Swap by swap: a minibinder against a bacterial DUF1905 domain-containing protein

The target is a DUF1905 domain-containing protein from Bacteria.

Target sequence: MAAKQTFQARIVEGRGGGAFVDVPFDVPTVFGSRRQVRVKGTIDGHPFASSIAPMGAGAYLLGLHKATREAIGKSIGDSVDLVIEADITERVVTVPDDLKRALARNAAANKTFENFAYTHRKEYVQWVESAKKPETRQRRIAEAVSRIARGDSFS
Starting binder, 67 residues: DKRMEEILLVFFSLLFRFEEEENYDINPKEFFKEMAELGLTPEEFEELKEFFGNDDDARSILEKLLQ

Computed backbone of the complex, before any changes:
């Protein structure tokens, strides 16, 4: 197990309205990397995952996703209790069978989708799966395949 | 030093917004424009790759910045 780090920090606003906390420990020493590090743990006892990134001069920031902040009822300026460790698990997107078959029928879309970054793959799958009616789902699958074939990310 | 700190902050903010689960509310065009306006040197771009290049979402953003 990677070393767990326990600390309290205050939420600050980043550029463009994102929310972050300063990381109060030496990330290269504790996590063995000067690079961006994906982390998991708890915030105010609530499970969460996020990432830490270098800001120069040995400083690092930890991001706090909007959903995480909403779940714990916290905002910019509030203090939070954190327990984190490096998250070495591979991020995998399970593609539903109907979308998988539709992609397989379009070689360009299939290849492009395989080369998408994790978040792009997740967004298309989530959009398709959020459809409540079968007709809407099939329309979204057709549109997703068309956009993917063009190299377009969902957002 | 201060310039590289700004580049890292803008890039991480862009990467983090890219990763938001509710990213439908994010306008990444403003963040890409901001990165483009900084006018990254090849050395600065390589520093970004050094810090973030192990992450596939970060690599996707870096590839877009080259276009």
């Amino acid at each position: 197990m990677a070393a767990k780090q326990t600390f309290q920090a205050r939420i600050v606003e980043g550029r463009g309205g994102g929310a972050f906390v300063d990381v109060p420990f030496d990330v290269p020493t504790v996590f063995g990397s000067r690079r961006q590090v994906r982390v998991k743990g708890t915030i105010d006892g609530h499970p969460f995952a996020s990432s830490i990134a270098p800001m120069g001069a040995g400083a690092y920031l930890l991001g706090l996703h909007k959903a995480t902040r909403e779940a714990i009822g916290k905002s910019i300026g509030d203090s939070v209790d954190l327990v984190i460790e490096a998250d070495i698990t591979e991020r995998v997107v399970t593609v539903p069978d109907d979308l998988k078959r539709a992609l397989a029928r379009n070689a360009a879309a299939n290849k492009t989708f395989e080369n998408f970054a994790y978040t792009h793959r997740k967004e298309y799958v989530q959009w398709v799966e959020s459809a409540k009616k079968p007709e809407t789902r099939q329309r979204r699958i057709a549109e997703a395949v068309s956009r993917i074939a063009r190299g377009d990310s969902f957002s | 030093d201060k310039r590289m700190e700004e580049i890292l902050l803008v890039f991480f903010s862009l990467l983090f917004r890219f990763e938001e689960e509710e990213n439908y509310d994010i306008n990444p065009k403003e963040f890409f424009k901001e990165m483009a306006e900084l006018g990254l040197t090849p050395e600065e771009f390589e520093e970004l790759k050094e810090f973030f290049g192990n992450d596939d979402d970060a690599r996707s953003i870096l590839e877009k910045l080259l276009q």

The structures and outcomes below are computed, not measured: each swap was judged by how a structure prediction model rated the resulting interface.

1. The first round tested E5L/S13Q/F16W on the starting design, which served as the first reference. All three positions are on the binder's helix 1. E5 sat loosely near the target's M55, G56 and A57, and S13 was lightly placed by R15 and F20. F16 was buried against the target's F20, G63, L64 and H65. The result was a large predicted loss, so the starting design stayed the reference. The model no longer placed the binder with confidence, which leaves no new contacts to read. Tryptophan is bulkier than phenylalanine and may have overfilled the space at 16, but the three swaps can't be separated.

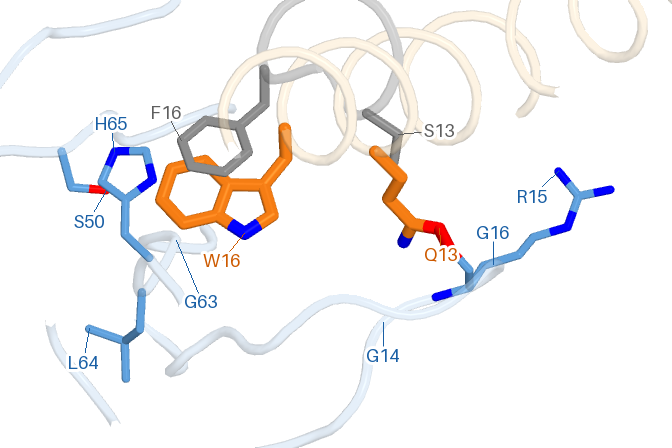
Close-up of F16W and S13Q near the target's R15, G63, L64 and H65, with old side chains gray, new ones orange and target residues blue. In every panel, a dashed line is a polar contact in that particular model; a bond that most other predictions lack is treated as absent in the text.

2. This round made a single swap, F51L, on helix 3. F51 packed against the target's R34 and P54, and its backbone shared hydrogen bonding with the backbone of the target's Q36. The model returned a predicted gain, and F51L was carried forward into the new reference. L51 kept every one of those contacts, and the binder's E47 picked up a salt bridge with the target's R34. Since this swap stood alone, the gain belongs to it. A likely reading is that a smaller nonpolar side chain is enough to cover this spot.

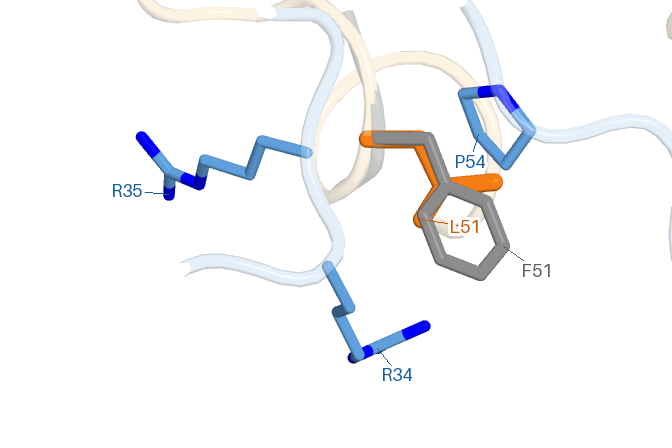
Close-up of F51L beside the target's R34, R35 and P54.

3. Next came E20N/D55E/S60T. E20, late in helix 1, hydrogen-bonded to the target's H65 and to the backbone of K66. D55, in the loop before helix 4, hydrogen-bonded to the target's Q36 and formed a salt bridge with R38. S60, on helix 4, hydrogen-bonded to the target's H120. Together the swaps gave a predicted loss, and the reference stood. N20 was left only loosely near H65. E55 kept the R38 salt bridge but not the Q36 hydrogen bond, and T60 touched H120 without hydrogen bonding. Elsewhere, the binder's E19 lost its own salt bridge with R38, which may be part of the cost. The round doesn't say which swap was responsible.

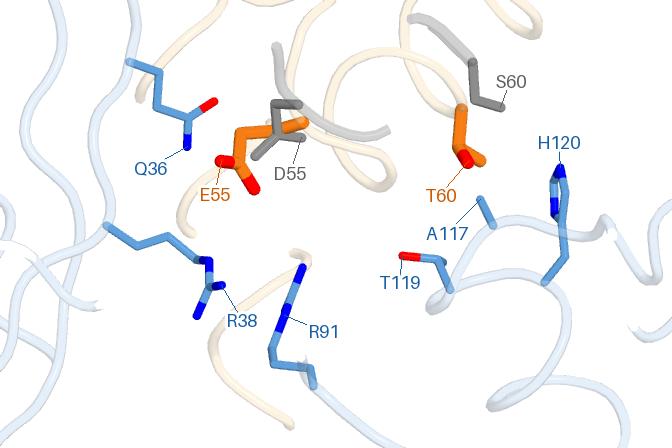
Close-up of D55E and S60T with the target's Q36, R38, R91 and H120.

4. E20D was then tried alone. In the reference, E20 still reached the target's H65 and the backbone of K66. The prediction was level with the reference, which was kept. D20 held its hydrogen bond and packing with H65 but lost the one to K66's backbone. Aspartate carries the same negative charge on a shorter side chain, which probably explains why so little changed.

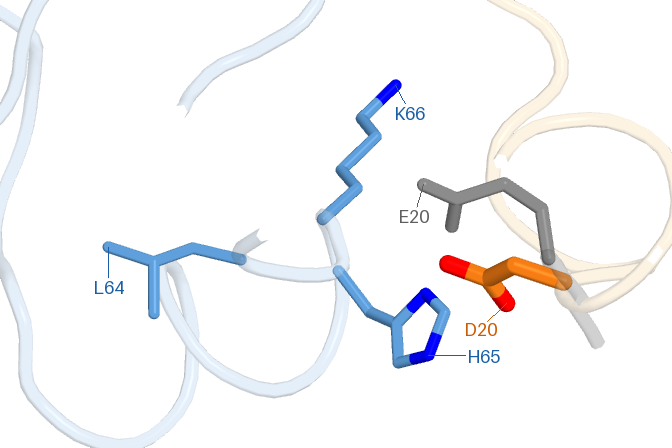
Close-up of E20D with the target's L64, H65 and K66.

5. K64R, near the end of helix 4, was another single swap. K64 had no steady contact with the target. The outcome was no predicted change, and the reference stayed put. R64 found no steady partner either. Both side chains are positively charged, so with nothing nearby to engage, a flat result is unsurprising.

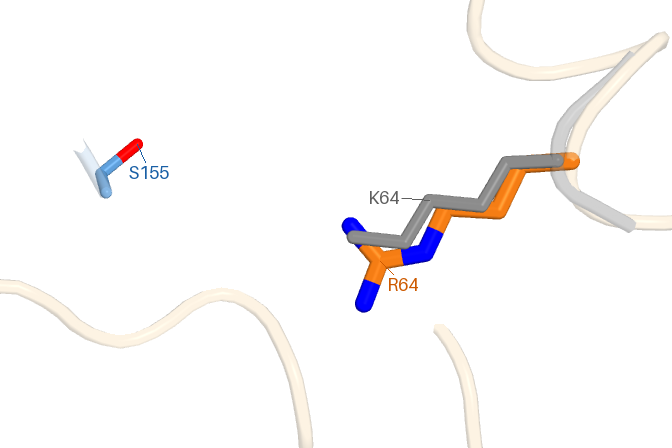
Close-up of K64R near the target's S155.

6. This round combined L8Y/F16Q/I26H/F52M. On helix 1, L8 packed against the target's M55, and F16 filled its place among F20, G63, L64 and H65. I26, in the loop after helix 1, was only close to G16. F52, on helix 3, covered the target's Q36 and A53. A large predicted loss followed, and none of the four was kept. The confident placement was gone, so the new contacts can't be described. One plausible contributor is F16Q, which puts a polar side chain where a nonpolar one had packed against F20 and L64.

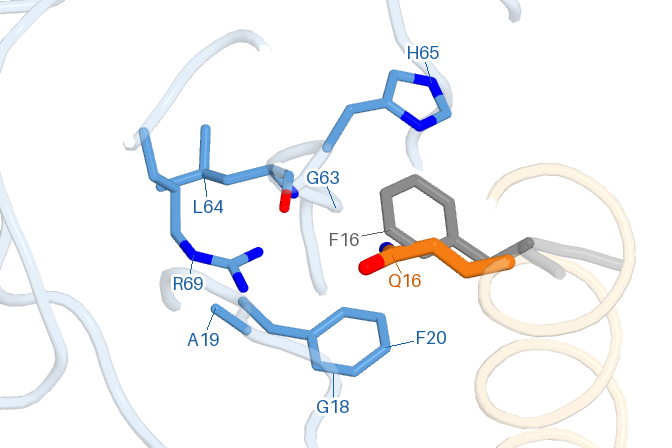
Close-up of F16Q, laid onto the earlier design's pose, with the target's F20, L64, H65 and R69.

7. F16L/E19D/E21I/F52P followed. F16 and F52 had the packing just described. E19, on helix 1, formed a salt bridge with the target's R38, while E21 was lightly placed near K122 and Q126. The model predicted a large loss, and the reference was unchanged. Again there was no reliable pose to inspect. Proline is a poor fit inside a helix, so F52P may have disturbed helix 3 itself, though the other swaps could have contributed.

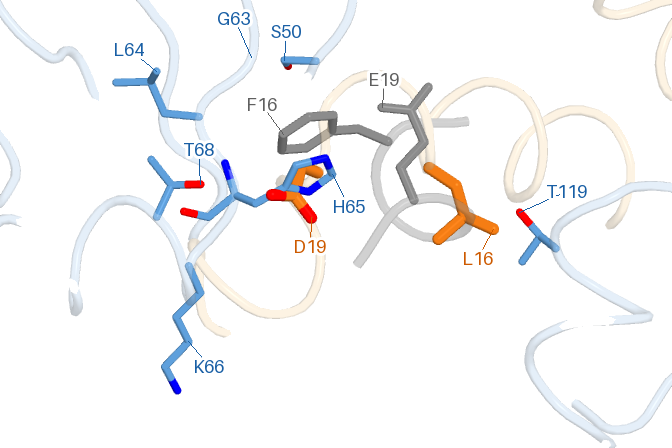
Close-up of F16L and E19D, laid onto the earlier design's pose, with the target's L64, H65, K66 and T119.

8. Here the loops were changed: N23R/D25L/I26L/N54L. N23 had no steady target contact, and D25 formed a salt bridge with the target's K66. I26 was near G16, and N54 was near R35 and Q36, both only lightly. This gave another large predicted loss, and the reference held. The binder settled in a shifted pose in which L25 packed on the target's Q126 while the other three new residues touched nothing steadily. The binder's F18 also lost its packing on T119 and H120. Giving up the negative charge at 25 beside a lysine is a likely cost, but not a proven one.

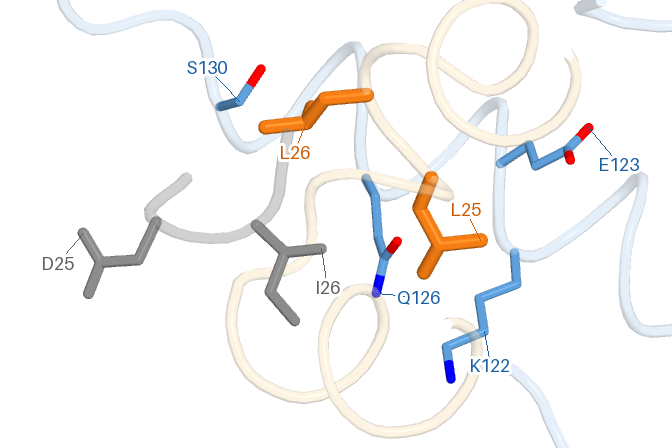
Close-up of D25L and I26L, with the old binder laid onto the new pose, near the target's K122, E123 and Q126.

9. E19D/E34R/E50S/D56G altered four acidic positions. E19 paired with the target's R38, E34 with R15, and E50 with R34 and R35. D56 paired with R91, packed on A117 and hydrogen-bonded to the backbone of Y118. The outcome was a predicted loss, so the swaps were dropped. D19 moved its salt bridge to the target's R91 and packed on H65. The binder's new R34 merely sat near G16, S50 kept only its backbone hydrogen bond to R35, and G56 was just close to A117. Three negative charges facing arginines had disappeared, which probably weakened the predicted interface.

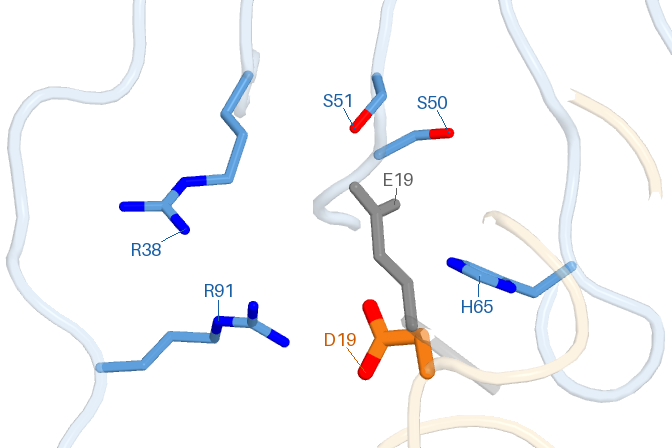
Close-up of E19D with the target's R38, H65 and R91.

10. E20N returned, this time by itself. E20 had the same contacts as before, with the target's H65 and the backbone of K66. The model saw no real difference, and the reference remained. N20 made no steady contact at all. Why losing those contacts cost nothing isn't clear from the structure, though it suggests that E20 contributed little to the prediction.

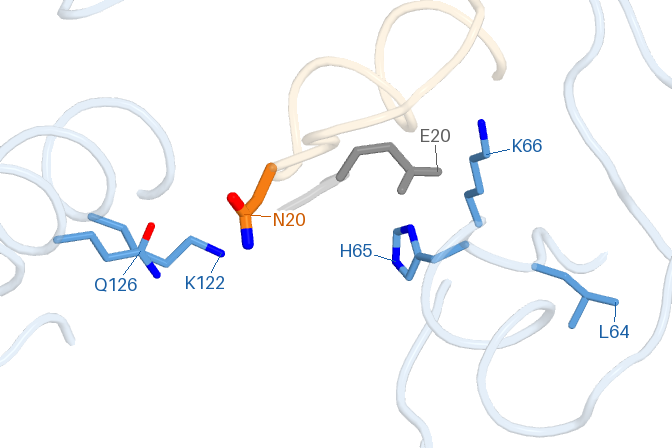
Close-up of E20N with the target's H65, K66, K122 and Q126.

11. The next set was L8A/F18L/E20D/N54P. L8 packed on the target's M55, F18 on T119 and H120, and E20 on H65, while N54 was loosely near R35 and Q36. Together they produced a large predicted loss and were not kept. The binder had no dependable placement. E20D had been neutral alone, so suspicion falls on the other three. Alanine is much smaller than leucine, and L8A may have left M55 poorly covered.

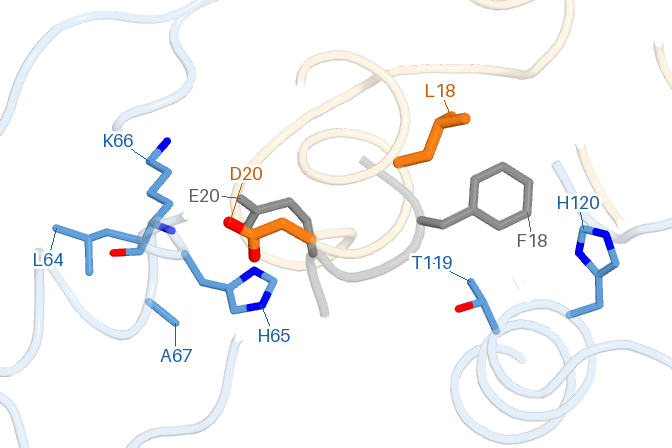
Close-up of E20D and F18L, laid onto the earlier design's pose, with the target's H65, K66, T119 and H120.

12. L8W/D25W/F52L came next. L8 covered the target's M55, D25 paired with K66, and F52 packed on Q36 and A53. The verdict was a large predicted loss, leaving the reference as it was. With confidence in the pose gone, there were no new contacts to compare. D25W removes a negative charge that had faced a lysine, which may have hurt, but the blame can't be divided among the three.

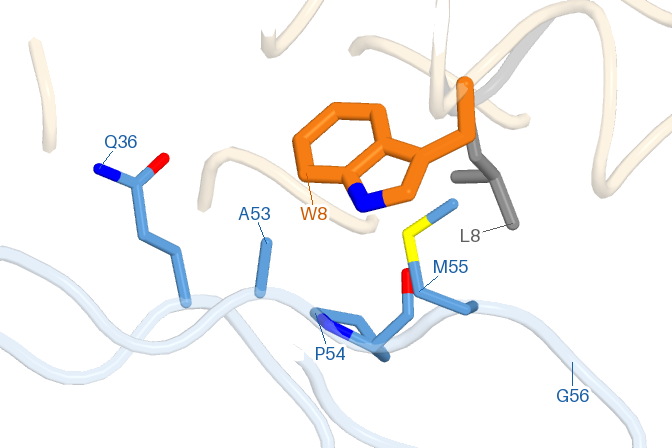
Close-up of L8W with the target's A53, P54, M55 and G56.

13. This round paired a new aromatic residue with two smaller polar or acidic ones: E5S/F16Y/E50D. E5 was lightly near the target's M55, G56 and A57. F16 packed on F20, G63, L64 and H65, and E50 bridged to R34 and R35. The prediction came out even, and the reference was retained. S5 hydrogen-bonded to the backbone of M55. Y16 kept F16's packing and added hydrogen bonds to R69 and to the backbones of L64 and H65. D50 kept the salt bridge with R34 but lost the one with R35. The contacts don't explain why the additions brought no gain.

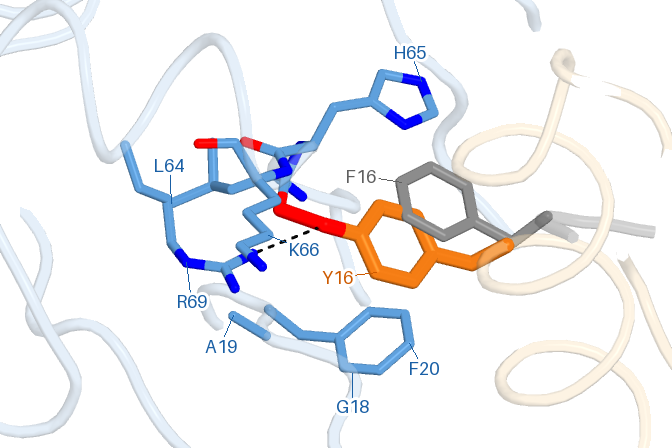
Close-up of F16Y with the target's F20, L64, H65 and R69.

14. Positions 5 and 16 were changed again in E5Q/F16M/E22D. E5 and F16 had the contacts given in the previous round, and E22, in the loop after helix 1, had none that were steady. This time there was a predicted gain, and all three swaps became part of the reference. M16 packed on the same four target residues as F16, Q5 stayed loosely placed, and D22 still touched nothing. Elsewhere, the binder's L9 gained packing on G14 and F20, while E47 lost its salt bridge with R34. Methionine is nonpolar and probably suits the site at 16, but the gain belongs to the set.

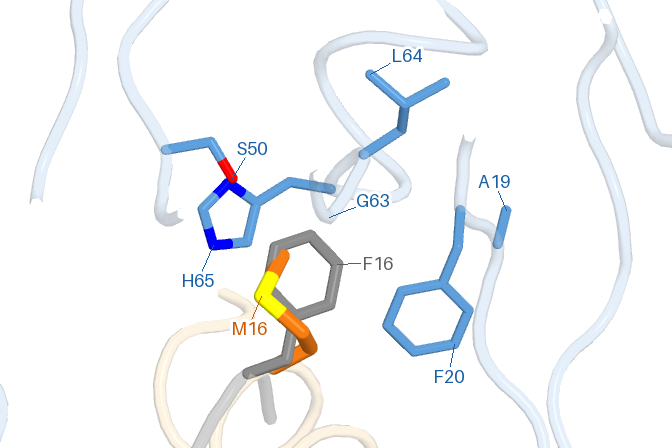
Close-up of F16M with the target's F20, G63, L64 and H65.

15. Q5L/L8E/E20R/N54Q was tried on the updated reference. Q5 was lightly near the target's M55, G56 and A57, and L8 packed on M55. E20 packed on H65 and K66 and hydrogen-bonded to K66's backbone, and N54 packed on R35. The model predicted a large loss, and the reference survived. Several new contacts looked attractive: L5 packed on M55 and G56, R20 formed a salt bridge with E123, and Q54 hydrogen-bonded to R35 and Q36. E8, however, was only loosely near M55. Putting a charge where leucine had met a nonpolar side chain is the likeliest problem.

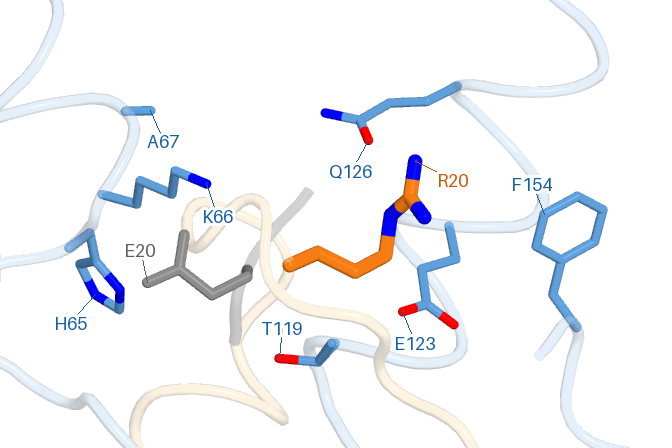
Close-up of E20R with the target's H65, K66, E123 and Q126.

16. E20D/Y24M/S60Y/K64R followed. E20 had the contacts just listed, and Y24, in the loop after helix 1, packed on the target's F154. S60 was lightly near A117 and H120, and K64 hydrogen-bonded to S153. The set gave a predicted gain and was carried forward. D20 hydrogen-bonded to H65 and to K66's backbone. M24 packed on Y124 and W127, with its backbone hydrogen-bonded to R147. Y60 packed on F116, A117, H120 and F154 and hydrogen-bonded to H120 and D152, while R64 formed a salt bridge with D152. One drawback was the binder's D22, now close to the like-charged E123. The larger, aromatic Y60 probably helped, though no single swap can claim the gain.

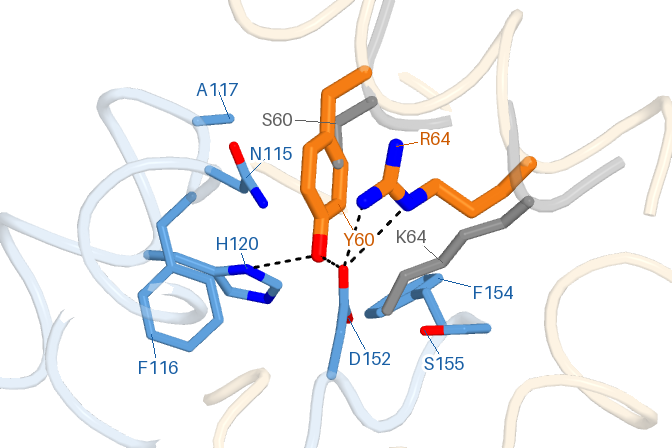
Close-up of S60Y and K64R with the target's F116, H120, D152 and F154.

17. The last round was L9Q/L15V/K49V/A58S. L9 packed on the target's G14, R15, F20 and M55. L15 and A58 were both loosely near Q36, and K49 used its backbone to hydrogen-bond to R35. The outcome was a predicted gain, and all four swaps were kept. Q9 held on to R15 and M55 only, V15 stayed near Q36, and V49 kept the backbone hydrogen bond. S58 gained a hydrogen bond to Q36, which may have helped, but the round doesn't isolate it.

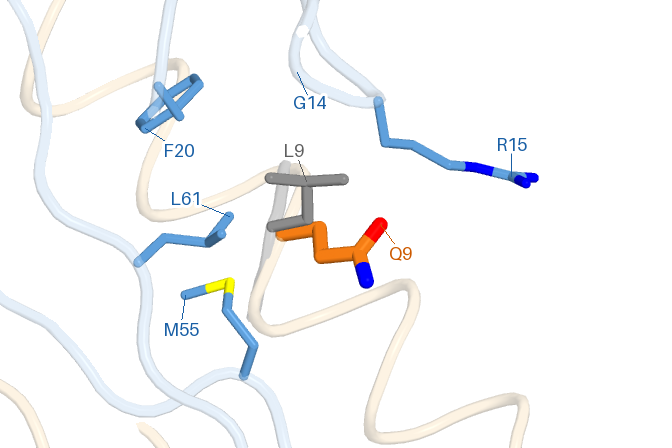
Close-up of L9Q with the target's G14, R15, F20 and M55.

That last reference is the overall best design, a large predicted gain over the start.

Final binder: DKRMQEILQVFFSLVMRFEDEDNMDINPKEFFKEMAELGLTPEEFEELVELFGNDDDSRYILERLLQ

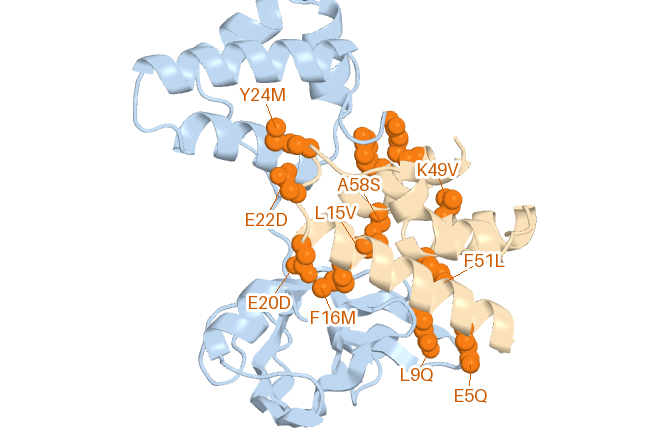
The whole final complex, with the target pale blue, the binder pale orange and the side chains that differ from the start shown as orange spheres.

What does this target want from a binder? The predictions favor a nonpolar face on helix 1. Keep leucine at 8 against the target's M55: tyrosine, alanine, tryptophan and glutamate all appeared only in sets with large losses. Position 16 needs a side chain that packs among F20, L64 and H65. Methionine came with a gain and tyrosine broke even, while tryptophan, glutamine and leucine were all in losing sets. On helix 3, leucine at 51 is the best-supported choice because it was tested alone. Phenylalanine at 52 is worth keeping, since none of its replacements was in a successful set.

The target's arginines call for acidic partners. In the final model, E6 pairs with R15, E19 with R38, D55 with R38, D56 with R121, and D57 with R38 and R91. Avoid stripping out several of these charges at once. D25 also looks worth keeping, now paired with R147. Position 20 is more forgiving: aspartate and asparagine were both neutral alone, though arginine was in a losing set.

Around the target's H120, Y124, W127 and F154, the predictions favor broad contact from F18, M24, Y60 and R64. The support for M24, Y60 and R64 comes from one combined round, and K64R did nothing alone in the earlier pose. Finally, don't judge a swap by its new contacts alone: added hydrogen bonds and salt bridges sometimes came with no gain, or with a large predicted loss.